# Minibinder variants against a DUF4268 domain-containing protein

The target is a DUF4268 domain-containing protein from Cytophagales.

Target sequence: MKFISPSGSFEFSILGYGTKTTNWRERNNLLCQVSTIWRQQHDSQAAPLQTWEVGRLLSGLRSLWSKAANHVALTFSEPGLSLEATALPNDKYRLQIQLDHALTPVWHRYPDFPVELEMMLSRTQLQDAIRDLSGQLATYPER

Starting binder sequence: MSLAEQVYAKALREAERRGPRAARRVREVYAKNIEILIRDGVSDEERARMFSRAFERILRQNQ

Predicted complex (target, then binder):
Amino acid sequence: MKFISPSGSFEFSILGYGTKTTNWRERNNLLCQVSTIWRQQHDSQAAPLQTWEVGRLLSGLRSLWSKAANHVALTFSEPGLSLEATALPNDKYRLQIQLDHALTPVWHRYPDFPVELEMMLSRTQLQDAIRDLSGQLATYPER
Amino acid sequence: MSLAEQVYAKALREAERRGPRAARRVREVYAKNIEILIRDGVSDEERARMFSRAFERILRQNQ
């Protein structure tokens, strides 16, 4: 799932399950990657999430696209990641991504301040993100 | 008074209502970073936005 703006980009990818165990407490651990580009500087960080958390993200984005909700705010078991999205007039969406703690990009110079990325999406861009994320989660479903 | 100072004053008043730990943390973050951001050429508007987010984090952690 990738979002691009004039100032930079944000990408979220599922790399695989976090463990090979079938233990019910751990079998839904995912190894995810958060990648950013800001002012031509690159960063990539590992983000441990659960299958159901990615599912909740997908459901939130779908609710915005379907107009069942006009605002979604998501936090995760990974405290360094949060995402907020707001429906705007004319089928536009404001996406705000906060990166902090272990997910702080290497290009960020101010450790007392979380990084915030703001991006404006079209309805088509949101649909593409939903489709991509759905495909990724189908490869690594909740089990 | 600058925008960053307005944000700081508002956050400090709220932090004082929550307790001395929150107030100390708000003061420390402001004092540590304000001159660094000015030296680095960060605009008053951007400094205000940055401090607002940092202080919101502190206030959530000290409810």
């Amino acid at each position: 799932m990738k979002f691009i703006s004039p100032s930079g980009s944000f990408e979220f990818s599922i790399l695989g399950y976090g463990t090979k165990t079938t233990n019910w407490r751990e079998r839904n651990n995912l190894l995810c990657q958060v990648s950013t580009i800001w002012r031509q500087q690159h960063d990539s960080q590992a983000a441990p999430l659960q299958t159901w958390e990615v599912g909740r993200l997908l459901s939130g984005l779908r609710s915005l696209w379907s107009k069942a909700a006009n605002h979604v705010a998501l936090t995760f078991s990974e405290p360094g990641l949060s995402l907020e999205a707001t429906a705007l007039p004319n089928d536009k969406y404001r996406l705000q991504i906060q990166l902090d703690h272990a997910l702080t990009p290497v290009w960020h110079r101010y450790p007392d301040f979380p990084v915030e990325l703001e991006m404006m999406l079209s309805r088509t861009q949101l649909q593409d993100a939903i489709r991509d994320l759905s495909g990724q989660l189908a490869t690594y479903p909740e089990r | 008074m600058s925008l960053a100072e307005q944000v700081y004053a508002k956050a400090l008043r709220e932090a004082e209502r929550r307790g001395p730990r929150a107030a100390r943390r708000v003061r420390e973050v402001y004092a540590k970073n304000i001159e660094i951001l000015i030296r680095d050429g960060v605009s008053d508007e951007e400094r205000a936005r940055m401090f607002s987010r940092a202080f919101e984090r502190i206030l959530r952690q000290n409810q």

Every structure and outcome described here is a computational prediction, not a measurement.

## 1. Asn33Phe

Each variant is built on the template, the best design so far, which is initially the starting binder. On its helix 2, Asn33 hydrogen-bonds to target Asp112 and rests against target Phe113. What happens if phenylalanine takes its place?

Result: The mutation is predicted to be strongly deleterious, and no reliable binding mode emerges. In this template, the ring may fit too poorly to repay the lost hydrogen bond.

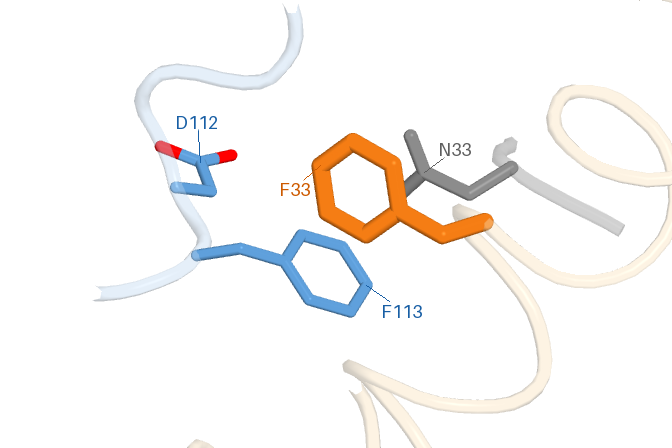
Asn33Phe beside target Asp112 and Phe113, with the old side chain gray, the new one orange and target residues blue. The close-ups each come from a single predicted structure, whose polar contacts are dashed; the text counts only contacts that most of the models share.

## 2. Ile36Gln

Binder Ile36, on helix 2, lies against target Tyr110. How does polar glutamine fare here?

Result: The change is predicted to be neutral, and the template stays. Gln36 only grazes target Arg109 and Tyr110, suggesting that the isoleucine contact contributes little.

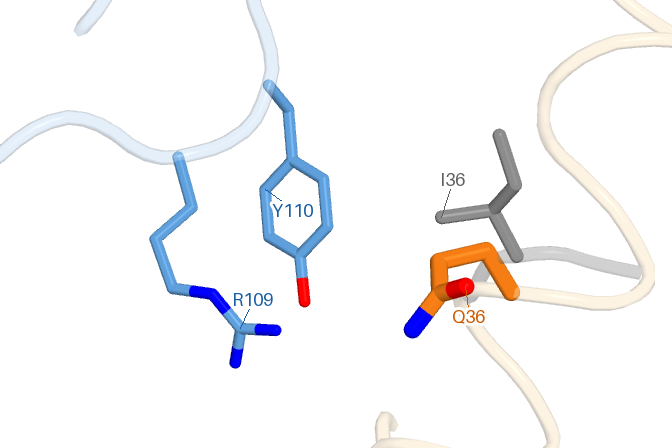
Ile36Gln with target Arg109 and Tyr110.

## 3. Arg53Asn and Ala54Phe

On binder helix 3, Arg53 packs against target Glu116 and forms a salt bridge with it, while Ala54 touches target Phe113. What comes of shortening the first and enlarging the second?

Result: This variant is inferior by the score and cannot be placed on the target with confidence. The lost charge or crowding at position 54 could be responsible.

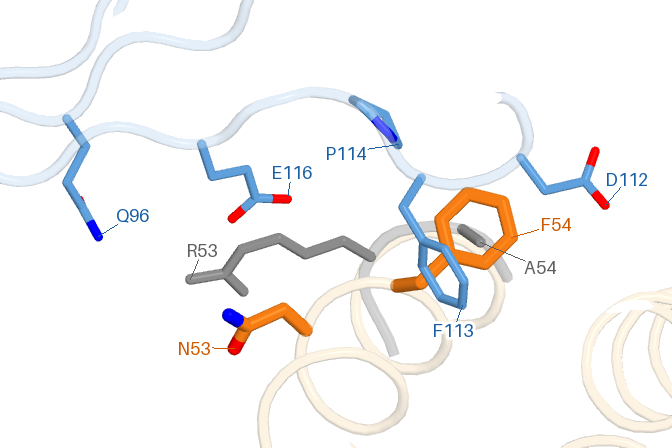
Arg53Asn and Ala54Phe near target Asp112, Phe113, Pro114 and Glu116.

## 4. Leu37Met and Arg57Lys

Binder Leu37, on helix 2, contacts target Tyr110 and Phe113. Arg57, on helix 3, makes a salt bridge to target Asp100 and a hydrogen bond to the backbone of target Asp112. Do two conservative mutations matter?

Result: Together they are predicted to be deleterious, leaving the binder's placement uncertain. Methionine is more flexible than leucine, and lysine is a less versatile hydrogen-bond donor than arginine; either difference might count.

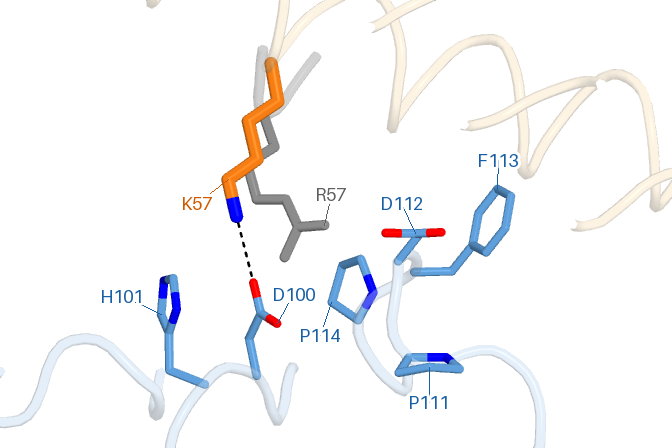
Arg57Lys among target residues including Asp100, Asp112 and Pro114.

## 5. Leu37Glu

What if binder Leu37, lying against the rings of target Tyr110 and Phe113, becomes glutamate?

Result: The variant is inferior by the score, with no dependable model of the complex. Burying a carboxylate against aromatic rings probably costs it favorable interactions with water.

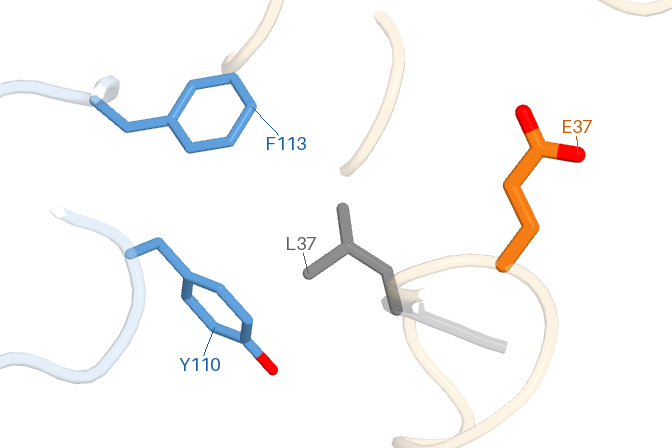
Leu37Glu with target Tyr110 and Phe113.

## 6. Arg53Leu

Binder Arg53 meets target Glu116 through both packing and charge pairing. How does an uncharged leucine compare?

Result: Leucine is superior by the score, and this variant becomes the template. Leu53 still lies against target Glu116 and adds contact with target Pro114. Nonpolar packing here seems to be worth more than the salt bridge.

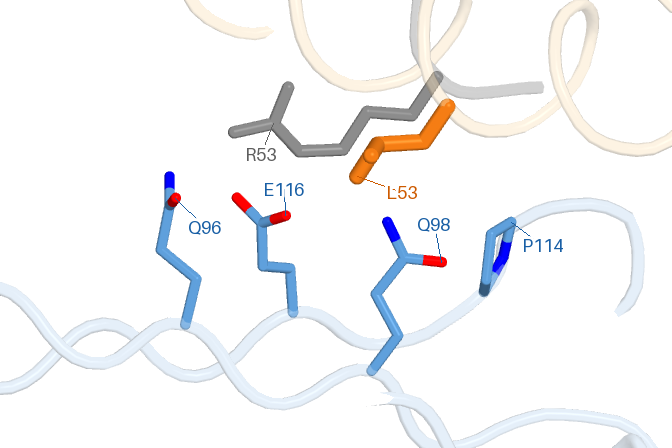
Arg53Leu with target Gln96, Gln98, Pro114 and Glu116.

## 7. Leu53Val

Binder Leu53 now spans target Pro114 and Glu116. What does the smaller, beta-branched valine do?

Result: It is predicted to be deleterious, so leucine stays. Val53 keeps the contact with target Pro114 but loses Glu116. Shorter reach is a likely cause, perhaps alongside valine's lower preference for helices.

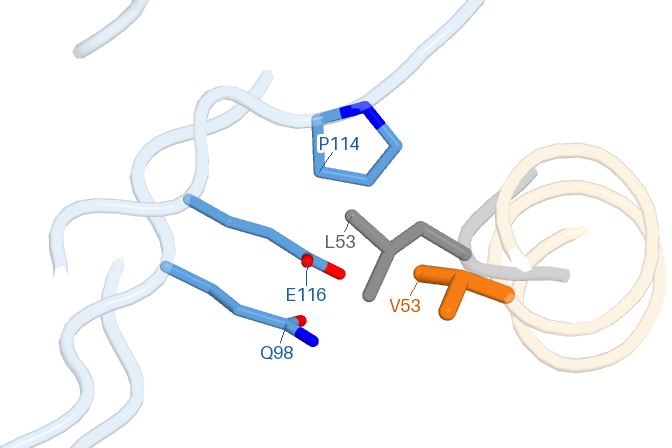
Leu53Val with target Gln98, Pro114 and Glu116.

## 8. Gln61Glu

Binder Gln61, on helix 3, just brushes target His101. Does a negative charge of similar shape make a difference?

Result: The variant is level with the template by the score and is not kept. Glu61 has no consistent target contact, and binder Val29 loses its packing against target Asp112. Neither contact appears important in this template.

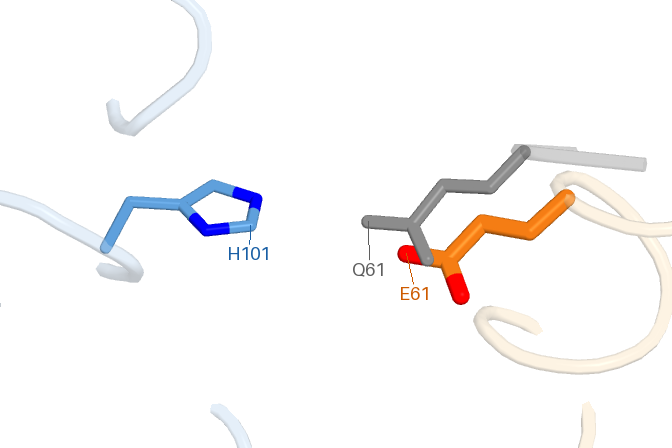
Gln61Glu with target His101.

## 9. Arg49Lys and Leu53Phe

On binder helix 3, Arg49 forms a salt bridge with target Glu116, and Leu53 touches target Pro114 and Glu116. What follows from a shorter cation and a larger hydrophobic group?

Result: The pair is far inferior by the score, and the complex has no trustworthy geometry. The ring may be too bulky, or lysine may pair less well; the effects cannot be separated.

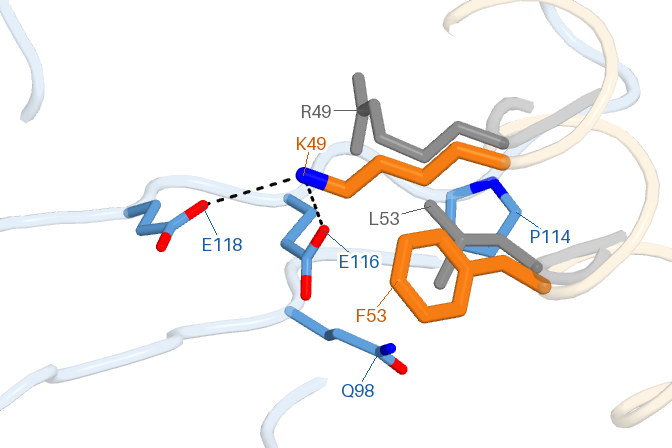
Arg49Lys and Leu53Phe with target Gln98, Pro114, Glu116 and Glu118.

## 10. Val29Phe

Binder Val29, on helix 2, rests against target Asp112. How does a much larger, aromatic side chain fare?

Result: The mutation is predicted to be beneficial and joins Leu53 in the template. Phe29 contacts both target Asp112 and Phe113. Elsewhere, binder loop residue Val42 settles against target Tyr110, while binder Arg25 loses its salt bridge to target Asp112. The added packing plausibly outweighs that loss.

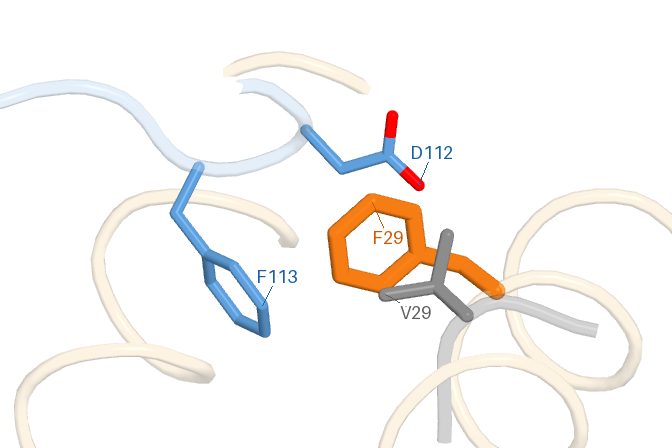
Val29Phe with target Asp112 and Phe113.

## 11. Ile36Tyr and Leu37Phe

Binder Ile36 now only skims target Tyr110, while Leu37 packs against target Tyr110 and Phe113. What if both become aromatic?

Result: By the score, this variant is inferior. Tyr36 remains marginal, and Phe37 has the same partners as leucine, so the contacts do not explain the decline.

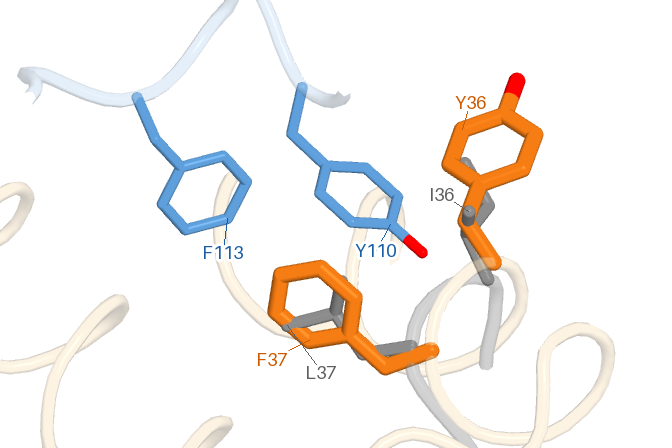
Ile36Tyr and Leu37Phe with target Tyr110 and Phe113.

## 12. Leu37Tyr

What happens when tyrosine alone replaces binder Leu37 against target Tyr110 and Phe113?

Result: The effect is predicted to be strongly deleterious. Tyr37 still touches both target rings, so its partners offer no explanation. The site may simply suit leucine's size and shape better.

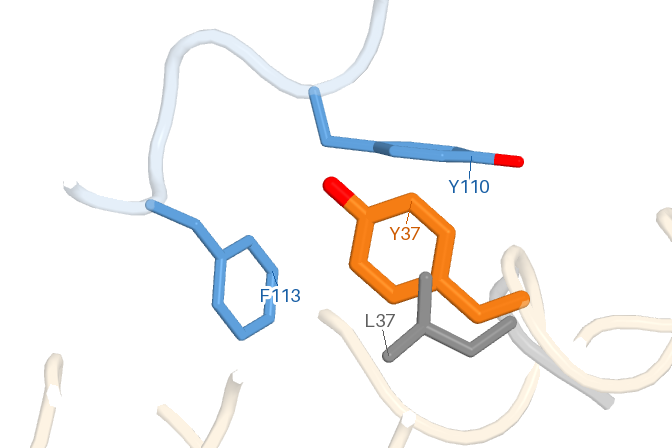
Leu37Tyr with target Tyr110 and Phe113.

## 13. Asn33Val and Phe51Met

In this template, binder Asn33 packs against target Phe113 without its earlier hydrogen bond. Binder Phe51, on helix 3, meets the same ring. How do valine and methionine compare?

Result: The variant is far inferior by the score. Both new residues still contact target Phe113, leaving the cause unclear. Valine's poor fit to a helix and the loss of an aromatic partner are both possibilities.

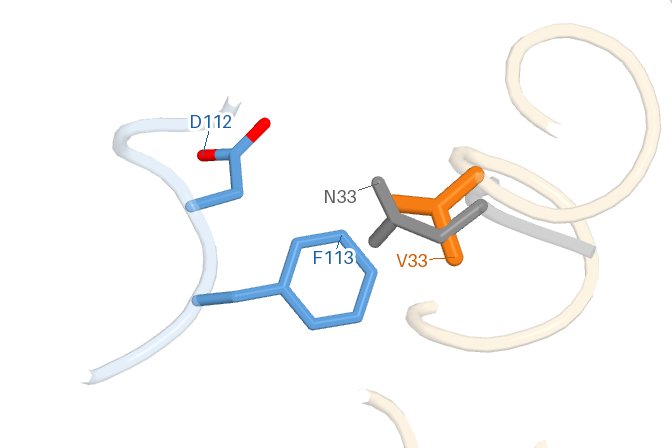
Asn33Val with target Asp112 and Phe113.

## 14. Asn33Tyr and Leu53Arg

Binder Asn33 touches target Phe113, and binder Leu53 touches target Pro114 and Glu116. What does tyrosine at 33 do alongside a return to arginine at 53?

Result: The combination is predicted to be deleterious. Tyr33 packs against target Asp112 and Phe113 and hydrogen-bonds to Asp112. Arg53 keeps leucine's partners and restores the salt bridge to target Glu116. These richer contacts do not account for the outcome, although variant 6 makes the arginine a suspect.

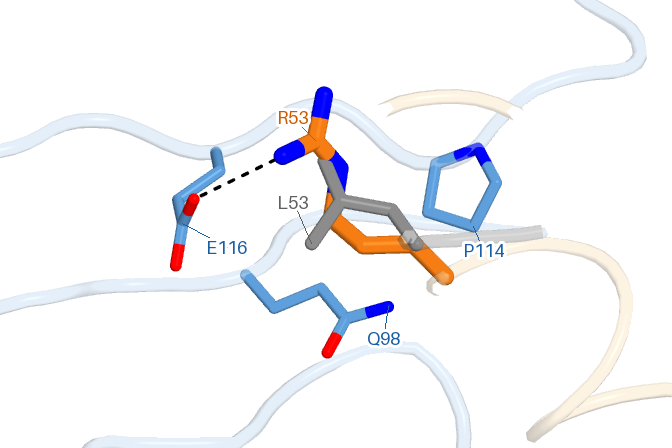
Leu53Arg with target Gln98, Pro114 and Glu116.

## 15. Asp40Val

Binder Asp40, on helix 2, forms a salt bridge with target Arg109 and a hydrogen bond with target Tyr110. What is the effect of nonpolar valine?

Result: Valine is far inferior by the score. It makes only glancing contact with target Tyr110 and can form neither polar interaction, which probably explains the drop.

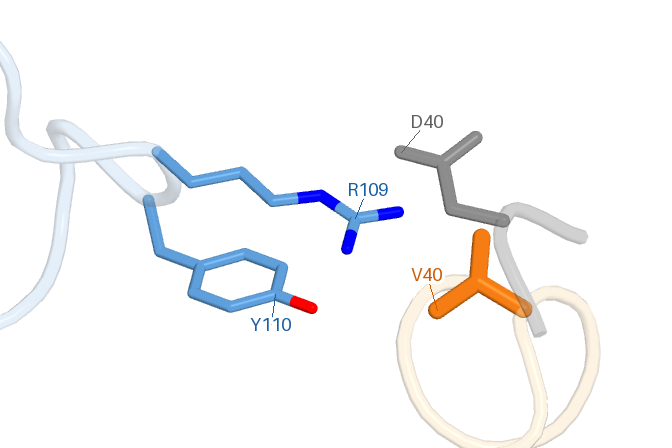
Asp40Val with target Arg109 and Tyr110.

## 16. Arg57Leu

Binder Arg57 lies against target Asp100 and Pro114, pairs with the charge of Asp100 and hydrogen-bonds to the target backbone at Asp112. What happens with leucine?

Result: The mutation is predicted to be neutral, and the template keeps arginine. Leu57 packs against target Gln98 and Pro114, and binder Ala54 also gains contact with Pro114. New packing may offset the lost polar interactions.

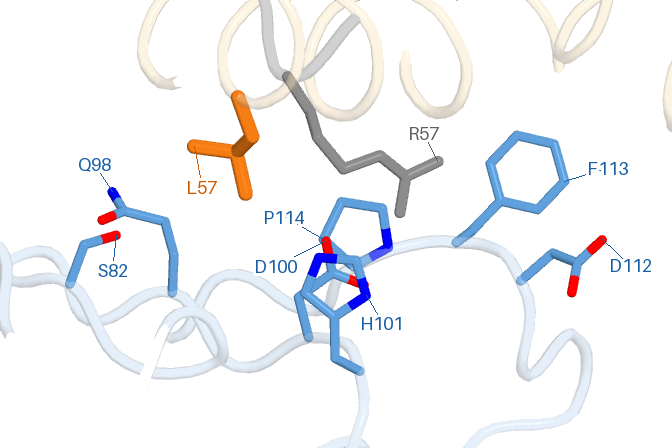
Arg57Leu among target residues including Gln98, Asp100, Asp112 and Pro114.

## 17. Asn33Phe and Gln61Glu

Binder Asn33 rests on target Phe113, and binder Gln61 lightly touches target His101. How do the mutations from variants 1 and 8 behave together in the present template?

Result: The pair is superior by the score, and both are carried forward. Phe33 packs against target Asp112 and Phe113, and Glu61 hydrogen-bonds to target His101, while binder Lys32 loses its salt bridge to target Asp112.

Neither mutation can be credited alone, but context may explain the contrast with variant 1. Binder Phe29 now sits one helical turn from position 33, and the asparagine being replaced no longer has a hydrogen bond to the target to lose.

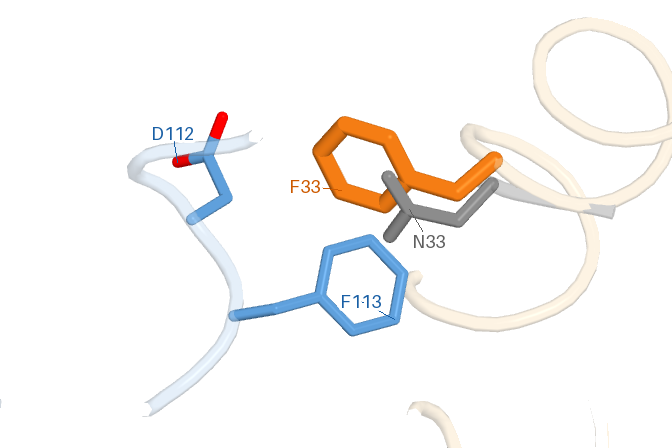
Asn33Phe with target Asp112 and Phe113.

## 18. Asp40Tyr

Binder Asp40 retains its salt bridge to target Arg109 and its hydrogen bond to target Tyr110, and also packs against that tyrosine. What does a ring bearing a hydroxyl do here?

Result: It is predicted to be strongly deleterious. The binder adopts a different pose, with Tyr40 against target Gly18, Asn29 and Leu31. Lost charge and added bulk probably disfavor the earlier arrangement.

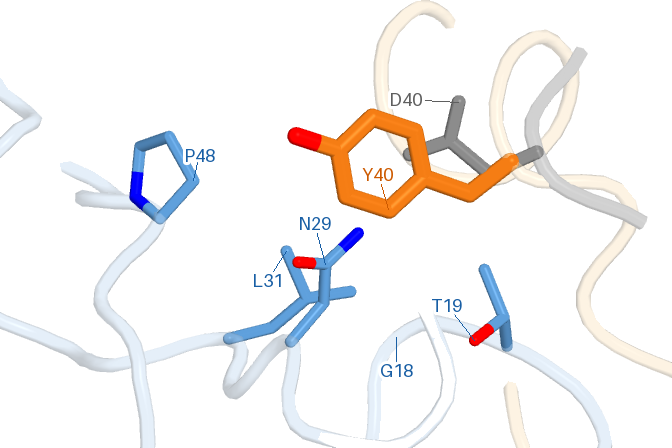
Asp40Tyr near target Gly18, Asn29 and Leu31, with the old binder laid onto the new pose.

## 19. Asp40Leu

Leucine branches like aspartate but carries no charge. How does it fare in place of binder Asp40, the partner of target Arg109 and Tyr110?

Result: This variant is far inferior by the score, and no convincing bound arrangement is found. Together with valine and tyrosine, it suggests that the carboxylate itself matters at this position.

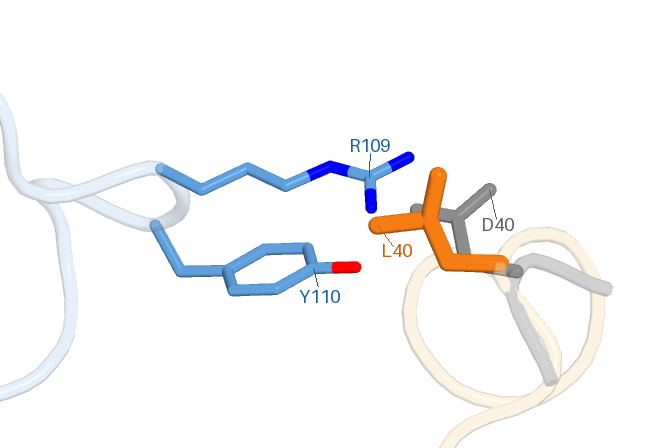
Asp40Leu with target Arg109 and Tyr110, the variant laid onto the earlier design's pose.

## What the target wants from a binder

The best design overall is variant 17, which carries Val29Phe, Asn33Phe, Arg53Leu and Gln61Glu. It is far superior to the starting binder by the score, and its interface is predicted with confidence.

Final binder sequence: MSLAEQVYAKALREAERRGPRAARRVREFYAKFIEILIRDGVSDEERARMFSLAFERILRENQ

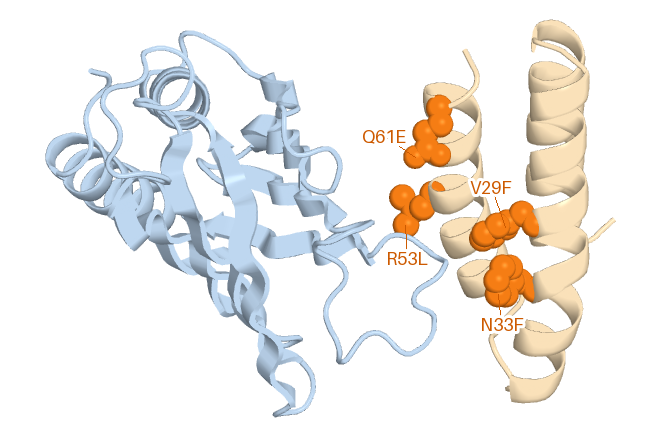
The whole final complex, with the target pale blue, the binder pale orange and side chains that differ from the start as orange spheres.

The predictions favor a hydrophobic face on binder helices 2 and 3 that covers the target loop bearing Tyr110 and Phe113. Binder Phe29, Phe33, Leu37, Met50, Phe51 and Ala54 gather around target Phe113, while binder Leu37, Val42 and Met50 meet target Tyr110. Phenylalanine is preferred to valine at binder position 29, but at 33 it is favored only in the company of Phe29, Leu53 and Glu61. Leucine is the best residue tried at 37, and also at 53, where it reaches target Pro114 and Glu116.

Among polar contacts, the clearest predicted preference is for binder Asp40 facing target Arg109 and Tyr110. Others appear more negotiable. Binder position 57 accepts arginine or leucine, the salt bridges to target Asp112 disappear as the design improves, and the value of binder Glu61's hydrogen bond to target His101 is not isolated.

In the binder, the predictions argue against nonpolar or aromatic replacements for Asp40, glutamate or tyrosine at 37, and valine at 53. Phenylalanine at 37, 53 or 54 and methionine at 51 also warrant caution, though each appears only alongside another mutation.